# A minibinder against a bacterial nucleotidyltransferase domain

A tryptophan on one of the target's helices is the landmark of this site. Beside it sits a tyrosine, and farther along lie a pair of aspartates and a hydrophobic patch built around a phenylalanine. The target is a bacterial nucleotidyltransferase domain-containing protein, and the binder is a 79-residue helical miniprotein. All structures here are computed, so every effect on binding is a prediction rather than a measurement.

Target sequence: MIKQKYQKELNKLSKQIIENYKPEKIILFGSLANGKIGEDSDIDLLVVKNTKKDYWQRVKDISKAIGNISIDVPKDIINITPKELKHRLSIGDYFVKDIINHGKVIYEKH

Starting binder: EEEEEEEEEKKEEIEELLELIDKNLEAYVEAGDNLYLRSKAAFKVSEALDQFNEILEQLPPVAEESKEKLKEIFKKYFQ

Backbone model:
């Protein structure tokens, strides 16, 4: 029951981001990626897009991409460019390493 | 004119970045020994700081006031 609810909400959210923001990759991380889904779990997504826009503009673009759809569970969306991702990994950023090592790629553009 | 509108927009971005930093420093403190939550909060602060510094390079006249606000935010959580 609870897994089905989260999967439905994940599909709704990711569809909006894929169609309207058009990222290169989306990685699911956190409790949903680890299969430890509780009632207080968030949908945690790392959204990777190759763009020259700065962080703030990317936040605004993702918000527009999601629009007014209703997501019945908490969400936490982190955006990054491939260049920023490479840099974070090169300096040993624990959080980014954890996402890459334990996250689940749910979308990757060809 | 166009320069004044762009400057005001960046001032709004600075204030929103300061709020984001404040929120995630609070989350960092609340995470305690939870390495995942602490590192997640630290990542978000780091991203906001990078953007904050980039904007300040573009708006030197506001830099000192904004830096003082940032200092006060960190002081609230770390003495």
């Amino acid at each position: 029951m609870i897994k089905q609810k989260y999967q439905k909400e994940l599909n709704k959210l990711s569809k909006q981001i894929i169609e309207n923001y058009k990222p290169e990759k989306i990685i699911l991380f956190g409790s949903l990626a680890n299969g430890k889904i509780g009632e207080d779990s968030d949908i945690d997504l790392l959204v990777v897009k190759n763009t020259k826009k700065d962080y703030w503009q990317r936040v605004k673009d993702i918000s527009k991409a999601i629009g007014n759809i209703s997501i019945d569970v908490p969400k936490d969306i982190i955006n990054i460019t491939p260049k920023e991702l490479k840099h974070r990994l090169s300096i040993g950023d624990y959080f980014v390493k954890d996402i890459i090592n334990h996250g689940k790629v749910i979308y990757e553009k060809h | 004119e166009e320069e004044e509108e762009e400057e005001e927009e960046k001032k709004e971005e600075i204030e929103e970045l300061l709020e984001l930093i404040d929120k995630n420093l609070e989350a960092y403190v609340e995470a305690g020994d939870n390495l995942y939550l602490r590192s997640k909060a630290a990542f978000k602060v780091s991203e906001a700081l990078d953007q904050f510094n980039e904007i300040l390079e573009q708006l030197p006249p506001v830099a000192e006031e904004s830096k003082e606000k940032l200092k006060e935010i960190f002081k609230k959580y770390f003495q």

At the start, binder helix 1 faces the target's Y55 and W56, while helix 2 runs from the target's Y94 and F95, past I78 and R88, to D54. Mutations are always in the binder. Each design is built from and compared with the working design, meaning the best so far.

## The aromatic residues and the aspartate pair

Q: What does S39I do in helix 2?

A: It is expected to hurt. The binder's serine lies against the target's Y94 and F95, and with isoleucine the complex cannot be modeled reliably. A larger, branched side chain may not fit this close to the rings. S39 stays.

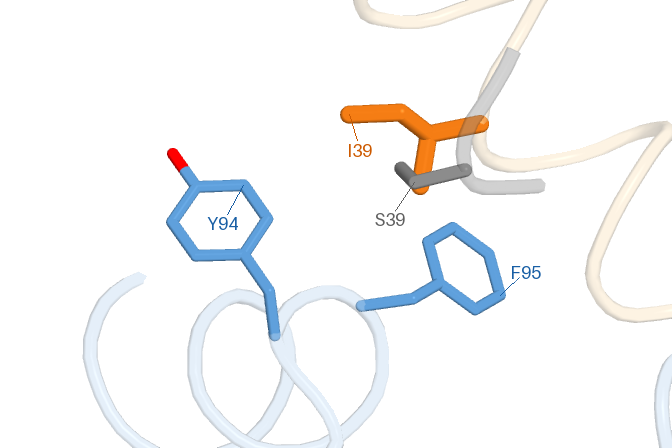
S39I near the target's Y94 and F95, with the old side chain gray, the new one orange and target residues blue. In every panel, a dashed line is a polar contact in that particular model; the discussion ignores those that don't recur across predictions.

Q: How does L35A fare, one turn earlier?

A: This mutation is predicted to weaken binding. Leucine rests on the target's Y94, whereas the alanine design has no dependable placement. A methyl group is probably too short to reach the ring, and L35 remains.

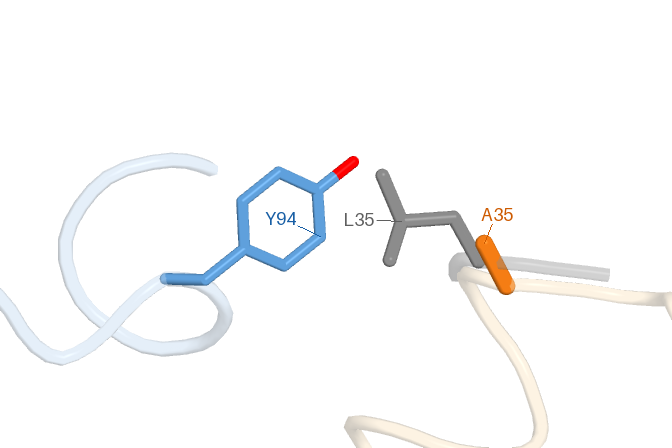
L35A beside the target's Y94.

Q: What follows from E13D in helix 1?

A: It is expected to help. Glutamate simply leans on the target's W56. Aspartate keeps that contact while adding a hydrogen bond to W56 and a salt bridge to the target's K60, so the shorter acid seems better positioned. Nearby, binder L20 shifts from Y55 to W56 and Q51 also meets W56, although D50 loses its salt bridge to the target's R88. D13 enters the working design.

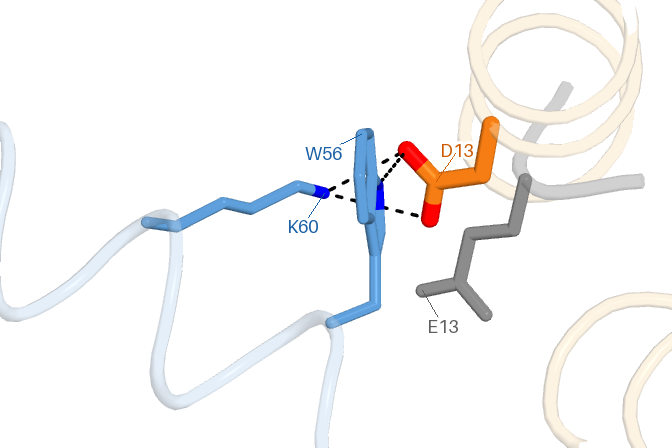
E13D with the target's W56 and K60.

Q: What is the effect of K40Y in helix 2?

A: Binding is predicted to weaken sharply. The binder's lysine forms salt bridges with the target's D44 and D76 and lies along F95. Tyrosine leaves the binder's position uncertain. It removes the charge, but its rigid ring may also be hard to fit where a flexible chain ran. K40 stays.

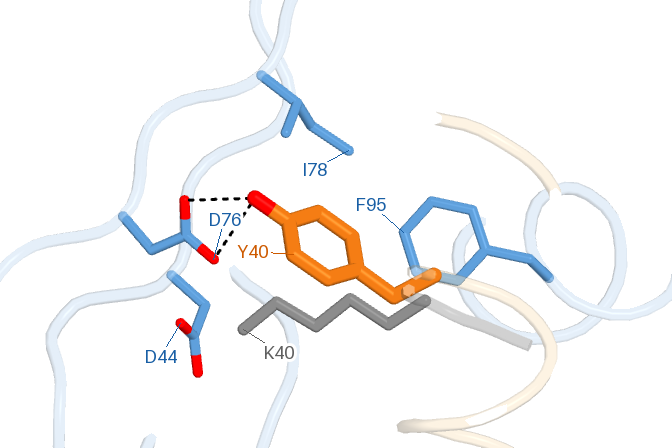
K40Y among the target's D44, D76, I78 and F95.

Q: And K44H, one turn along?

A: Predicted binding is essentially unchanged. Histidine replaces lysine's salt bridge to the target's D76 with a hydrogen bond and still touches I78. Either polar interaction seems adequate, and the working design keeps K44.

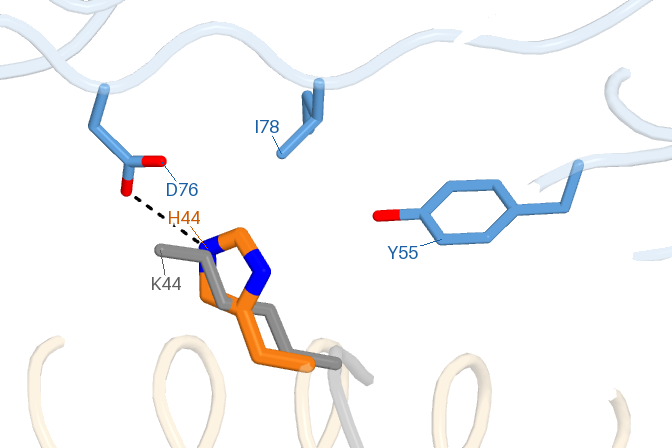
K44H near the target's Y55, D76 and I78.

Q: What happens with L17Y in helix 1?

A: It is expected to hurt badly. Leucine sits against the target's W56 in the working design, and tyrosine gives no trustworthy model of the complex. The space beside the indole ring may be too tight for it. L17 is retained.

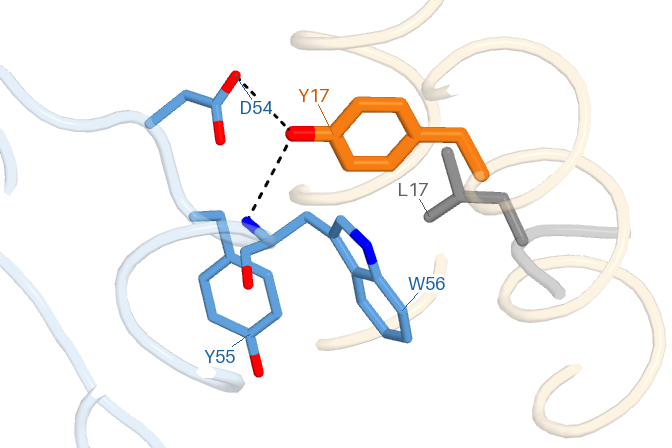
L17Y near the target's D54, Y55 and W56.

## The hydrophobic patch and its borders

Q: How do E16F and F43Y perform together?

A: The pair is predicted to weaken binding. Binder F16 touches the target's W56 as glutamate did, and Y43 meets the same I78, R88, F95 and V96 as phenylalanine. These contacts do not explain the result. A hydroxyl could be unwelcome in the largely nonpolar patch, but neither mutation can be blamed alone. Both are dropped.

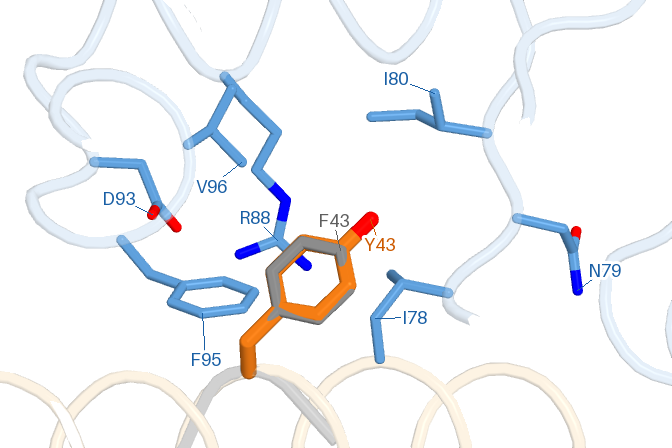
F43Y with the target's I78, I80, R88, F95 and V96.

Q: What does S39V do?

A: It is expected to hurt. The binder's serine now touches the target's F95, and valine reaches Y94 as well, but binder L20 loses contact with W56. Together with S39I, this suggests that a branched hydrophobic group here disturbs how the binder sits. Serine stays.

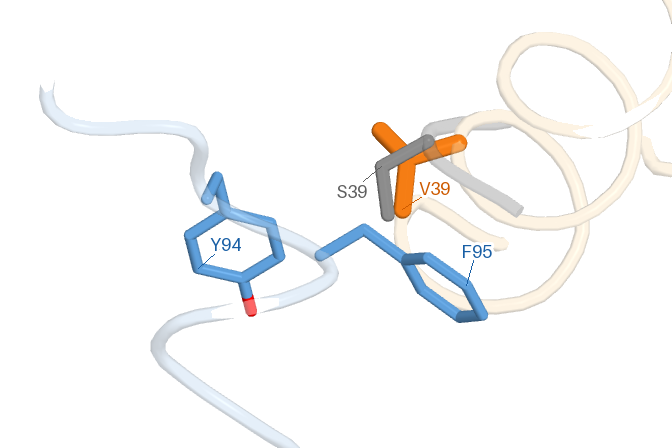
S39V against the target's Y94 and F95.

Q: What comes of E47Y in helix 2?

A: Weaker binding is predicted. Glutamate touches the target's Y55 and pairs with R88, but sits near the like-charged E84. Tyrosine contacts Y55 and E84 and hydrogen-bonds to the target's R58, E84 and N79 backbone. Binder D50 takes over the bridge to R88. Meanwhile, binder D13 loses its polar links to W56 and K60, and L20 leaves W56. The ring's local gains may come at the expense of helix 1, and the mutation is set aside.

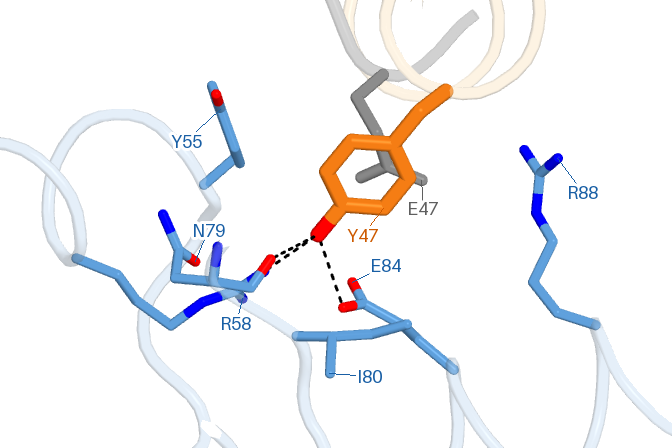
E47Y among the target's Y55, R58, N79, E84 and R88.

Q: How about E1S together with K40R?

A: This combination is expected to help. Arginine preserves the salt bridges to the target's D44 and D76 and the contact with F95, while binder Y36 moves from the target's F29 to D98. Position 1 has no lasting contact in either form. That makes arginine, whose broad charged tip suits neighboring carboxylates, the likelier cause, though it is not tested alone. Both mutations are carried forward.

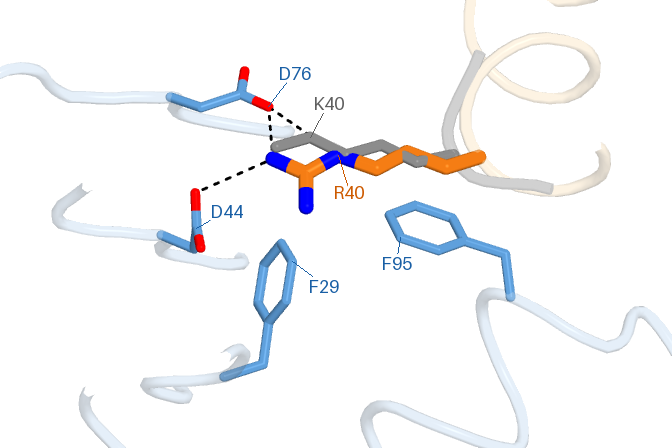
K40R with the target's F29, D44, D76 and F95.

## Around the target's Y55 and W56

Q: What does D13I do in helix 1?

A: It is predicted to weaken binding. Isoleucine still touches the target's W56 but cannot supply aspartate's hydrogen bond to it or the salt bridge to K60. Binder E47 also loses the target's Y55, and Q51 its bond to the W56 backbone. Nonpolar contact alone appears to be a poor substitute, so D13 stays.

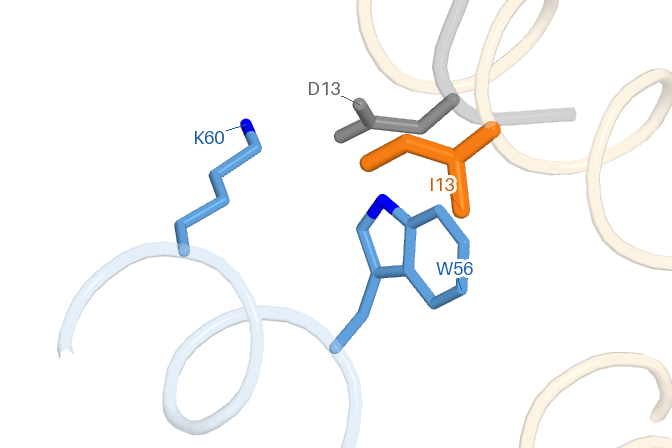
D13I beside the target's W56 and K60.

Q: And L17V, a turn farther on?

A: This is expected to hurt. Valine no longer holds leucine's contact with the target's W56. Binder D13 loses its hydrogen bond to W56, and Q51 its bonds to the target's D54 and W56 backbone. Valine seems too short and tyrosine too bulky, so L17 remains.

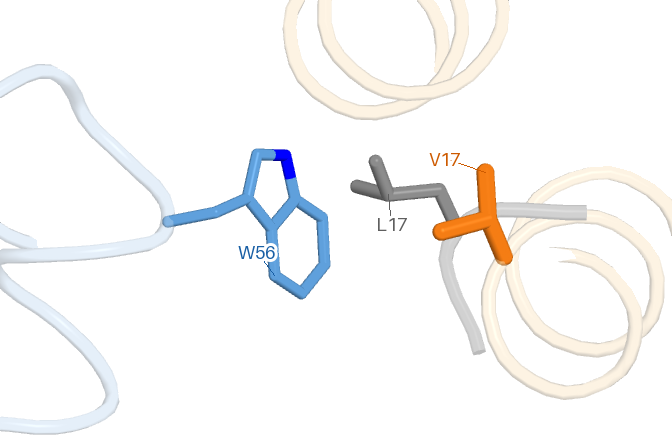
L17V next to the target's W56.

Q: What results from Y36Q with A48D, both in helix 2?

A: The design is predicted to weaken binding greatly. Binder Y36 lies against the target's F95 and D98, whereas glutamine only grazes Y94 and D98. Aspartate at 48 makes a hydrogen bond to the target's W56 where alanine had no stable contact, but binder Q51 loses its bond to that residue's backbone. Removing the ring and adding the charge could each be costly, and their effects cannot be separated. Neither is kept.

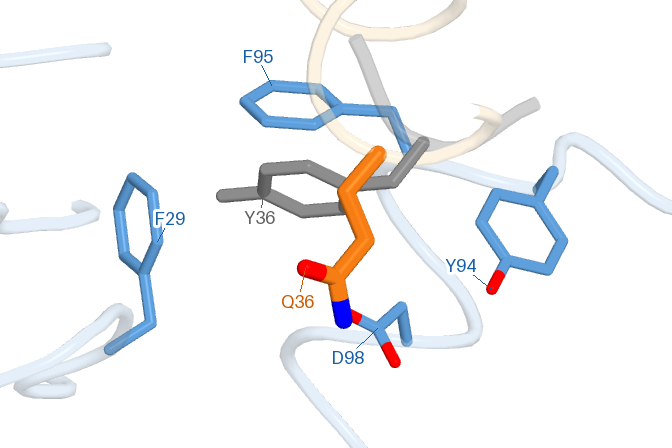
Y36Q near the target's F29, Y94, F95 and D98.

Q: How does E47M fare?

A: It is expected to help. Methionine keeps the contact with the target's Y55, giving up the salt bridge to R88 but also the repulsion from E84. Binder E16 gains a hydrogen bond to the target's W56, and Q51 one to the Y55 backbone. A flexible, neutral chain may relieve the charge conflict without the displacement seen with tyrosine. M47 joins the working design.

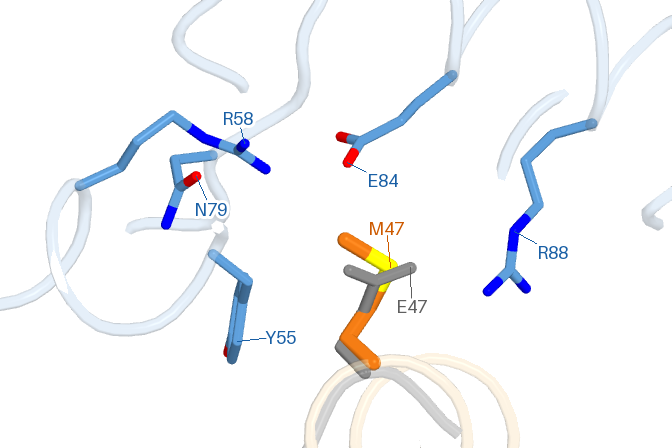
E47M among the target's Y55, R58, E84 and R88.

Q: What do L20F in helix 1 and L35K in helix 2 do together?

A: They are predicted to strengthen binding. Each keeps its partner, F20 the target's W56 and K35 its Y94, while hydrogen bonds from binder D13 to W56 and Q51 to the target's D54 disappear. The contacts give no clear reason for the gain. Phenylalanine may cover the indole better, and lysine's long chain can reach Y94 where alanine probably could not. Both are adopted, with the credit undivided.

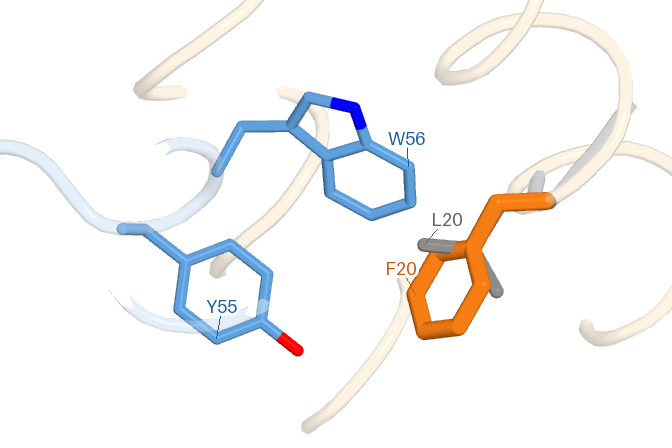
L20F beside the target's Y55 and W56.

Q: What is the effect of A48S?

A: It is expected to hurt. Alanine and serine both just brush the target's Y55, so the contacts offer no explanation. Serine's lower helix propensity is one possibility. A48 stays.

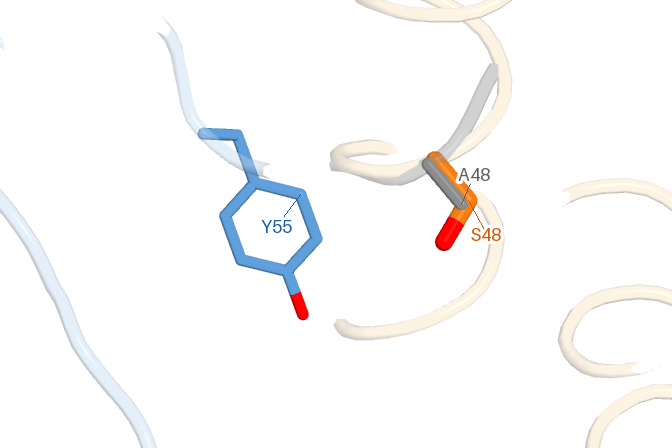
A48S near the target's Y55.

## Along helix 2

Q: What happens when R40E is combined with E54K?

A: Predicted binding hardly changes. Binder E40 still touches the target's F95, but faces D44 and D76 with a like charge where arginine formed salt bridges. Binder K54 does the reverse, turning a repulsion from the target's D54 into a salt bridge. The effects may cancel, or both may be small. Either way, the result suggests that lost charge alone does not explain K40Y. The working design keeps R40 and E54.

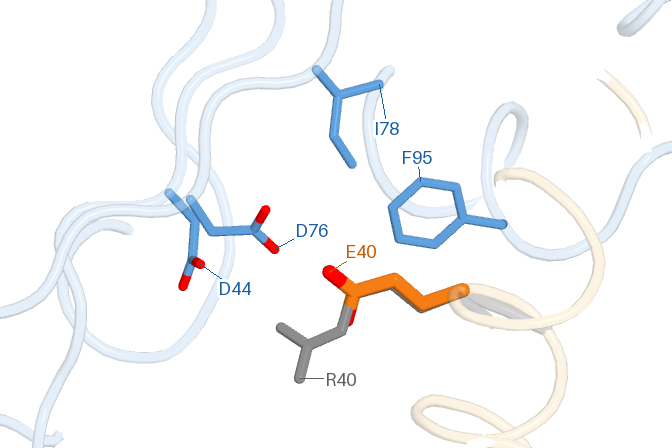
R40E with the target's D44, D76, I78 and F95.

Q: What does Q51S do?

A: It is predicted to strengthen binding. Serine retains glutamine's hydrogen bonds to the backbone of the target's Y55 and W56 and adds one to D54, though it no longer rests on W56. Elsewhere, binder F20 reaches the target's Y55, S39 bonds to the F95 backbone and R40 touches F29. The shorter side chain may let the whole binder settle closer. S51 is carried forward.

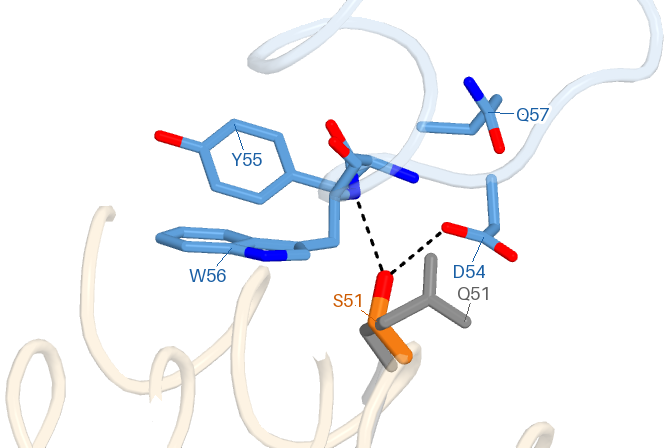
Q51S with the target's D54, Y55, W56 and Q57.

Q: How does F43Q fare?

A: It is expected to hurt severely. Phenylalanine spans the target's I78, I80, R88, F95 and V96. Glutamine hydrogen-bonds to R88 and still touches F95 but abandons the isoleucines and valine. Binder Y36 regains the target's F29, yet E9 loses its salt bridge to K60 and E16 leaves W56. The ring appears to anchor the interface, and F43 remains.

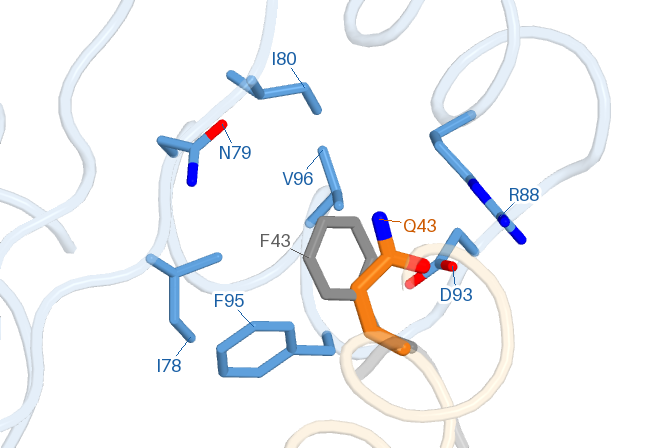
F43Q among the target's I78, I80, R88, F95 and V96.

## The whole interface

The best design overall is the one made by Q51S, which also carries E1S, E13D, L20F, L35K, K40R and E47M. It is predicted to bind far more strongly than the starting binder, and its interface is modeled with confidence.

Final binder: SEEEEEEEEKKEDIEELLEFIDKNLEAYVEAGDNKYLRSRAAFKVSMALDSFNEILEQLPPVAEESKEKLKEIFKKYFQ

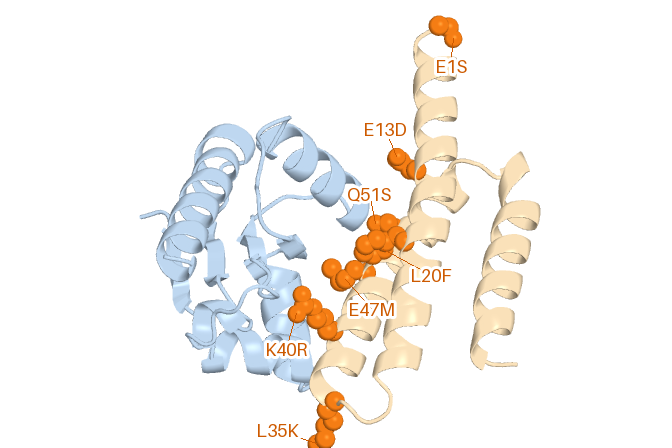
The final complex, with the target pale blue, the binder pale orange and side chains that differ from the start as orange spheres.

The predictions favor a binder that covers both the hydrophobic patch and the tryptophan. At the patch, they favor phenylalanine at binder position 43 and a small serine at 39, against the target's Y94 and F95. A long side chain at 35 reaches Y94. Y36 covers F95, though its replacement is tested only in a pair.

Around the target's W56, they favor leucine at binder position 17 and aspartate at 13, which also pairs with the target's K60. Phenylalanine at 20 fits here, with the caveat that it arrives alongside L35K. Methionine at 47 suits the target's Y55 and E84, alanine is preferred at 48, and serine at 51 bonds to the target's D54 and the adjacent backbone. Facing the target's D44 and D76, a long, flexible side chain such as arginine suits binder position 40, while 44 accepts lysine or histidine.

The predictions argue against tyrosine at binder positions 17, 40 and 47, branched hydrophobic residues at 13 and 39, shorter side chains at 17 and 35, and glutamine at 43. They favor new hydrogen bonds only when the packing across the rest of the interface survives.